# Mutating a minibinder against a Solitalea protein

The starting design is a helical minibinder of 90 residues. It sits against its target, a carboxypeptidase regulatory-like domain-containing protein from Solitalea, mainly through helices 2 and 3.

Starting design: QEDFFAEDARVYFAFRSMLYYYRRLRENPSPELEEAFREYVRKQKRNLREKFPDDPGFLRRFFRHVLRVFRRRGERARRAIEILEEVERE

Target: MKSILLIYSFLLTIILPNNLNMAFAQTSKECTGICGTIVFKSGNLMPSPDIGVGVGGNSGKPVVREIVIYELTKMSDAESDGPFFRSLKTREIKRVKSDKKGTFSVTLPPGKYSVLVKEDKGLFANISDGDNNINPVAVEKGKMTKLDLVVDYAAAY

Co-folded model of the target and the binder:
């Protein structure tokens, strides 16, 4: 009986630590969160040739903005005036400020979030998914999810 | 020249999200992303129908406007236009 218990304990220890260590080592080498860019667009955006972001015309201007991250939030759980939200019933998780190049990065646990931009008129968002989640982003363990934000309330399409 | 999008958040978000799907399709085309776009358009068609039950022409005007914007983007929008037209007819 003692020898069998030692064998089980030894095997479990060897297998579990090795598998967990390899998984943790791979996870610890990579960050978990959101990174990307934020640009502001104004003026008439019709008709857009297929010019990439940053090449001219309607590519937008990099801006310094506060990016506010909430738990995943449906439009029905928020109060807004057009694309400007006054309140969300969910919890604010983090804030991050973009730099002069419009670049931002934030570490977050794995999960689903709503990402909004602080503007004078409120928290701005302009995209929903089919379940009416506000600017949704999925964050997976061990990677930085790329998110390119476009603040376009001053633009015509 | 209709400004549907400025007056109603759900209409605005539906339109902007369709443009976002188009940009994703251009950058990383795949059958999975095409199906996701198609399902998105279906969901928004149902959502907008439910939101404007007293305006029987609303969906026709919405799709006309969205298709007008996409058609101005030329041949690169062909697949997105096909999907929009297919869902509109459903």
């Amino acid at each position: 009986m003692k020898s069998i218990l030692l064998i089980y304990s030894f095997l479990l220890t060897i297998i579990l630590p090795n598998n967990l260590n390899m998984a943790f080592a791979q996870t610890s080498k990579e960050c978990t969160g959101i990174c990307g860019t934020i640009v502001f667009k104004s003026g008439n955006l019709m008709p857009s040739p297929d010019i990439g972001v940053g090449v001219g015309g309607n590519s937008g201007k990099p801006v310094v903005r506060e990016i506010v991250i909430y738990e995943l939030t449906k439009m029905s759980d928020a109060e807004s005036d057009g694309p400007f939200f006054r309140s969300l019933k969910t919890r604010e998780i983090k804030r991050v400020k973009s730099d002069k190049k419009g670049t931002f990065s934030v570490t977050l646990p794995p999960g689903k979030y709503s990402v909004l931009v602080k503007e004078d008129k409120g928290l701005f968002a302009n995209i929903s998914d089919g379940d009416n989640n506000i600017n949704p982003v999925a964050v997976e363990k061990g990677k930085m999810t790329k998110l390119d934000l476009v603040v376009d309330y001053a633009a015509a399409y | 020249q209709e400004d549907f999008f400025a007056e109603d958040a759900r209409v605005y978000f539906a339109f902007r999200s369709m443009l976002y799907y188009y940009r994703r399709l251009r950058e990383n085309p795949s059958p999975e992303l095409e199906e996701a776009f198609r399902e998105y358009v279906r969901k928004q068609k149902r959502n907008l129908r439910e939101k404007f039950p007293d305006d029987p022409g609303f969906l026709r005007r919405f799709f006309r406007h969205v298709l007008r914007v996409f058609r101005r983007r030329g041949e690169r929008a062909r697949r997105a236009i096909e999907i929009l037209e297919e869902v509109e007819r459903e």

All structures and binding effects here are computed estimates, with no experimental test behind them. Each mutant is made from, and compared with, the best design so far, called the template.

## Ser17Arg

Problem: Binder Ser17, on helix 2, hydrogen-bonds to the backbone of target Ser128. Does Ser17Arg favour or disfavour binding?

Solution: It disfavours predicted binding, and the mutant cannot be placed reliably. Arginine is probably too long to replace a small hydroxyl so near the target backbone.

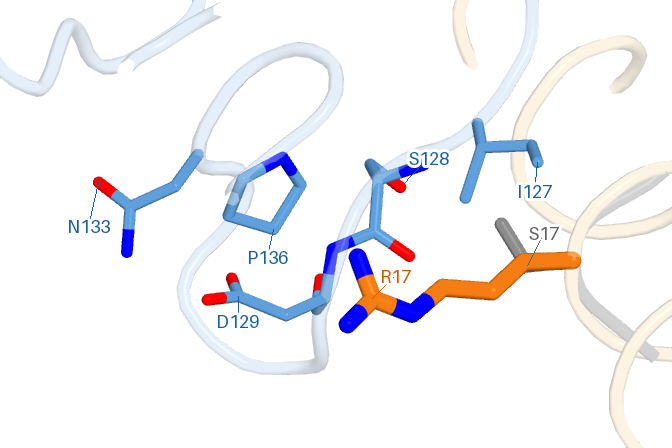
Ser17Arg overlaid on the template's pose near target Ser128 and Asp129, with the old side chain gray, the new one orange and target residues blue. These views use one predicted model apiece and draw its polar contacts as dashes; the discussion ignores those that don't recur across predictions.

## Phe13Asp

Problem: Phe13, on binder helix 2, nestles among target Met75, Pro83, Phe85, Ala125, Asn126 and Ser128. Does Phe13Asp compromise binding?

Solution: Yes, modelled binding is compromised, and the binder's position becomes uncertain. Burying a carboxylate in this largely nonpolar pocket is likely costly.

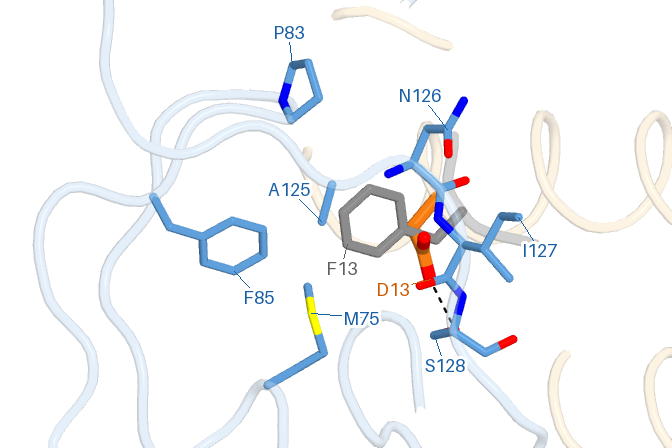
Phe13Asp with target Met75, Pro83 and Phe85.

## Tyr40Asp

Problem: Binder Tyr40, on helix 3, lies along target Ser128, Asp129 and Gly130, hydrogen-bonding to the serine's backbone and side chain. What's the verdict on Tyr40Asp?

Solution: Unfavourable, with weaker predicted binding and no dependable arrangement of the complex. Aspartate presumably cannot match tyrosine's reach or packing surface.

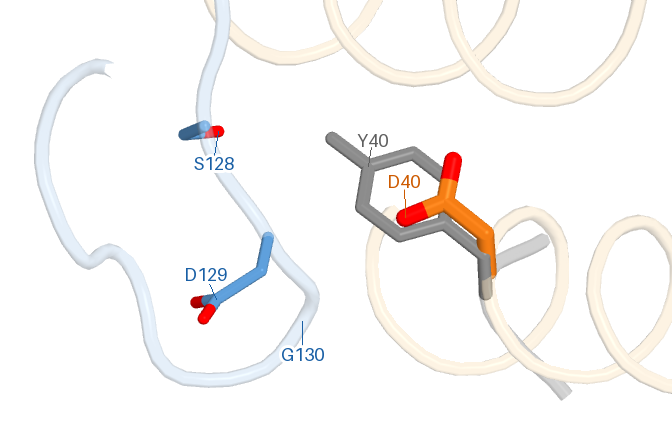
Tyr40Asp overlaid on the template's pose beside target Ser128, Asp129 and Gly130.

## Phe15Leu

Problem: Phe15, on binder helix 2, has no consistent target contact. Is the effect of Phe15Leu on affinity positive, negative or null?

Solution: Null, as computed. Leucine finds no lasting partner either, suggesting that the ring adds little here. The starting design remains the template.

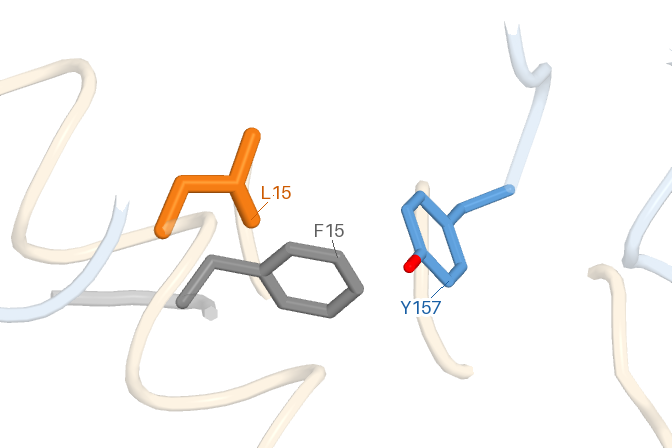
Phe15Leu with target Tyr157.

## Arg73Phe

Problem: Binder Arg73, on helix 4, lacks a regular partner on the target. Would Arg73Phe bind better or worse than the template?

Solution: Better, by prediction, so this mutant becomes the template. Phe73 rests against target Pro47, and the gain plausibly reflects how well aromatic faces pack against proline rings.

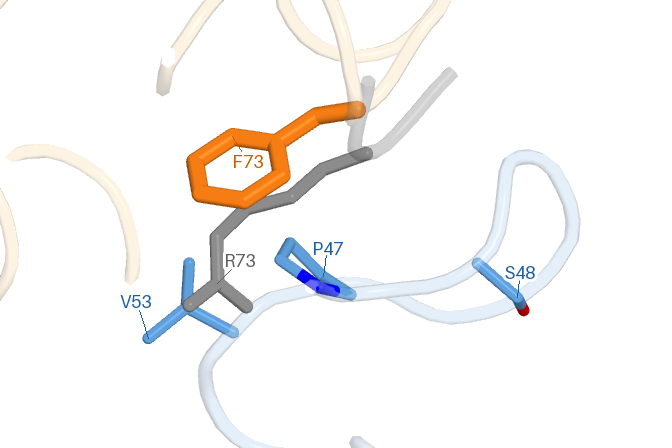
Arg73Phe with target Pro47, Ser48 and Val53.

## Asn47Asp

Problem: Asn47, on binder helix 3, grazes target Gly130 and Asn132. Does Asn47Asp favour or disfavour binding?

Solution: It is predicted to do neither, and Asn47 stays. Aspartate brushes only Asn132, while binder Gln44 loses its hydrogen bond to that residue. These contacts seem to carry little weight.

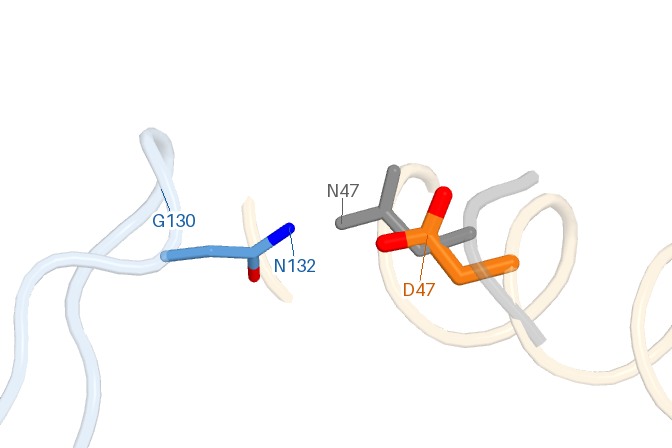
Asn47Asp with target Gly130 and Asn132.

## Arg10Asn

Problem: Binder Arg10, on helix 2, leans on target Met75. Does Arg10Asn compromise binding?

Solution: No, modelled binding is intact, though without a gain the template stands. Asparagine also touches Met75, so this contact apparently needs neither arginine's length nor its charge.

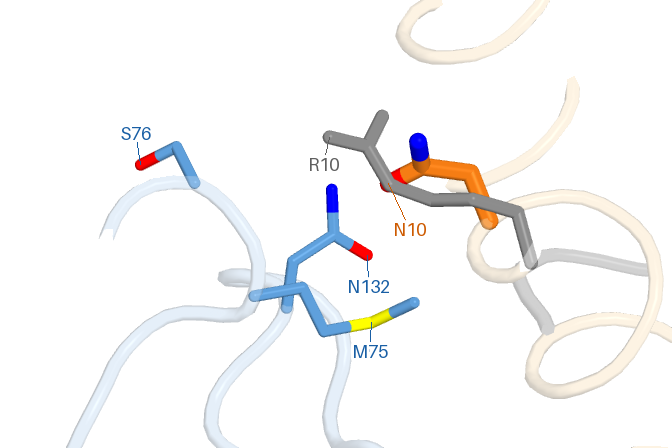
Arg10Asn with target Met75, Ser76 and Asn132.

## Tyr40Lys

Problem: Binder Tyr40 still hydrogen-bonds to target Ser128 and covers the loop through Gly130. What's the verdict on Tyr40Lys?

Solution: Unfavourable, with far weaker predicted binding and no trustworthy placement. Tyr40 stays. Since both charges fare poorly here, the likely common cause is loss of the ring and its hydroxyl.

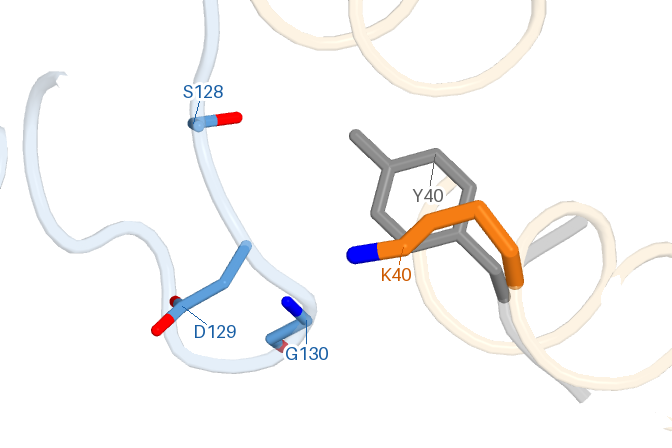
Tyr40Lys with target Ser128, Asp129 and Gly130.

## Arg26Leu

Problem: Arg26, on binder helix 2, skims target Val53, Gly54 and Val55. Is the effect of Arg26Leu positive, negative or null?

Solution: Null for computed affinity, so it is not kept. Leucine makes no persistent contact, and arginine's glancing ones were probably worth little.

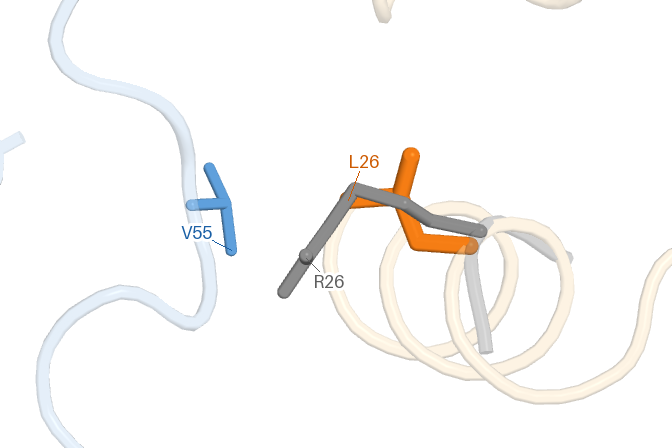
Arg26Leu near target Val55, with the template overlaid on the mutant's pose.

## Arg72Tyr

Problem: Binder Arg72, on helix 4, lies against target Met46. Would Arg72Tyr bind better or worse than the template?

Solution: Neither; predicted binding is about the same, and Arg72 stays. Tyrosine gives up the Met46 contact without a stable replacement, which suggests that contact is dispensable.

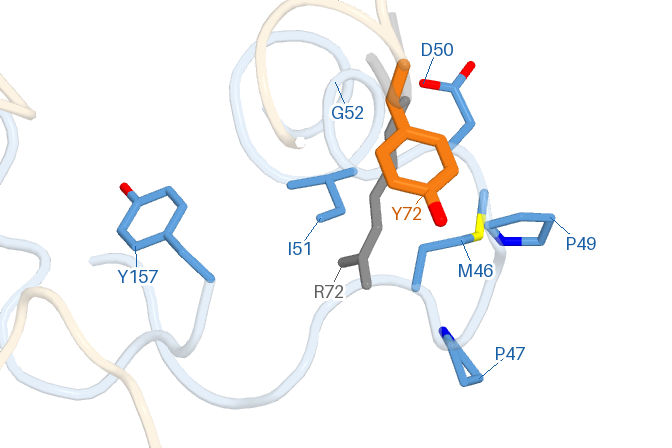
Arg72Tyr with target Met46, Pro47 and Pro49.

## Tyr20Glu

Problem: Tyr20, on binder helix 2, touches target Ile127 in the starting design but holds no firm contact in the template. Does Tyr20Glu favour or disfavour binding?

Solution: It favours modelled binding and joins Arg73Phe in the template. Glu20 settles against Ile127, perhaps through its methylene groups while the carboxylate stays solvated. No salt bridge appears, so the contacts explain the gain only partly.

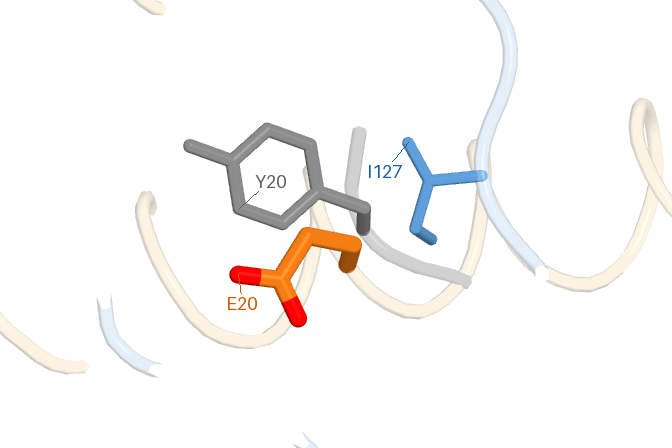
Tyr20Glu with target Ile127.

## Arg23Tyr

Problem: Binder Arg23, on helix 2, just reaches target Gly54 and Val55. Does Arg23Tyr compromise binding?

Solution: No, predicted binding holds level, and the template is unchanged. Tyrosine finds no regular partner, and binder Arg16 loses its packing against target Tyr157, apparently at little cost.

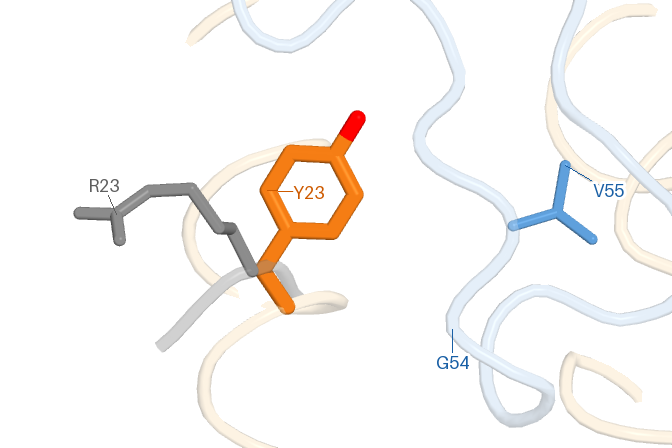
Arg23Tyr with target Gly54 and Val55.

## Arg76Phe

Problem: Arg76, on binder helix 5, lightly brushes target Pro49 and Gly52. What's the verdict on Arg76Phe?

Solution: Neutral. Computed binding is unchanged, so Arg76 stays. The ring does not settle on the target. Elsewhere, binder Arg16 gains packing against target Asp152, and binder Val69 against target Tyr157, with no evident net benefit.

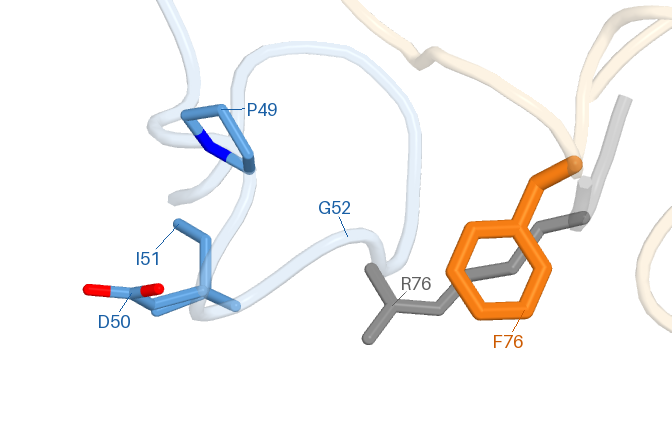
Arg76Phe with target Pro49, Asp50, Ile51 and Gly52.

## Arg16Phe

Problem: Binder Arg16, on helix 2, forms a salt bridge with target Asp152, hydrogen-bonds to Tyr157 and lies against Asn126 and Tyr157. Is the effect of Arg16Phe positive, negative or null?

Solution: Strongly negative for predicted affinity, so Arg16 is retained. Phenylalanine touches Asp152 and Tyr157, while binder Tyr12 and Phe13 gain contacts with target Phe124 and Ile134, respectively. This packing probably cannot repay the lost salt bridge and hydrogen bond.

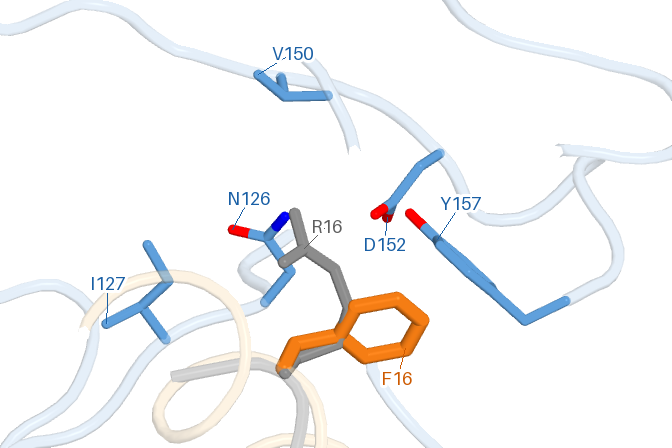
Arg16Phe with target Asn126, Asp152 and Tyr157.

## Phe13Leu

Problem: Binder Phe13 occupies the pocket of target Met75, Pro83, Phe85 and Ala125 through Ser128. Would Phe13Leu bind better or worse than the template?

Solution: Far better, by prediction, and the mutation is kept. Leucine retains all those partners, while binder Ala9 gains contact with target Phe85, and binder Tyr12 with target Phe124. A smaller side chain that, unlike aspartate, remains nonpolar may let the helix seat more snugly.

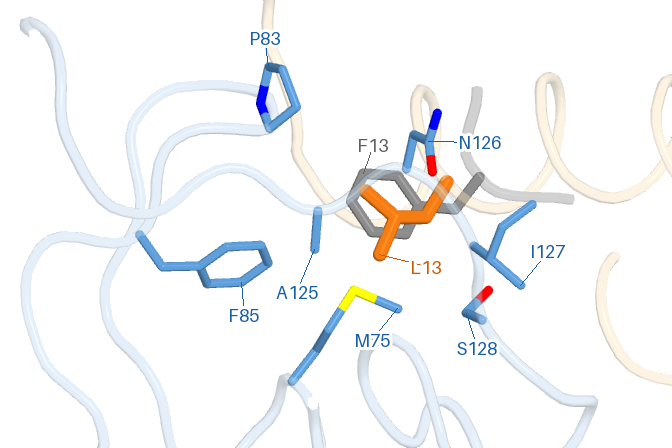
Phe13Leu with target Met75, Pro83, Phe85 and Ala125 through Ser128.

## What this target wants

The best design combines Arg73Phe, Tyr20Glu and Phe13Leu, and is predicted to bind far better than the start.

Final design: QEDFFAEDARVYLAFRSMLEYYRRLRENPSPELEEAFREYVRKQKRNLREKFPDDPGFLRRFFRHVLRVFRRFGERARRAIEILEEVERE

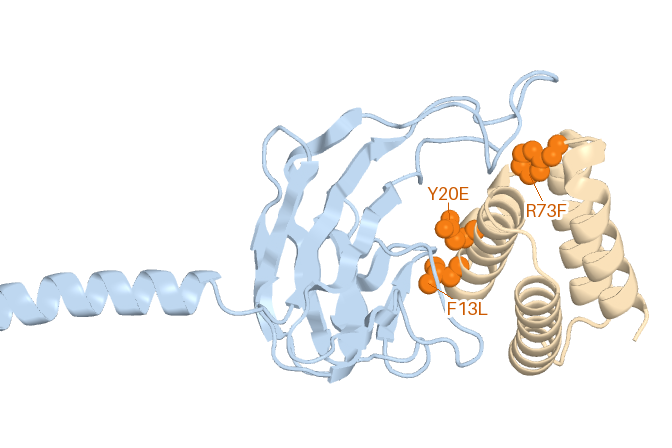
The final complex, with the target pale blue, the binder pale orange and the mutated side chains as orange spheres.

The predictions favour an interface carried by binder positions 13, 16, 17 and 40. Position 13 wants a nonpolar side chain for the pocket around target Phe85, with leucine preferred to phenylalanine. Arginine at 16 pairs with target Asp152 and Tyr157, while serine at 17 and tyrosine at 40 hydrogen-bond to target Ser128. Around this core, modelled binding benefits from phenylalanine at 73 against target Pro47 and glutamate at 20 beside target Ile127.

The same predictions argue against aspartate at 13, trading the charge at 16 for a ring, bulky arginine at 17, and either charge at 40. The substitutions tried at binder positions 10, 15, 23, 26, 47, 72 and 76 leave expected affinity about the same.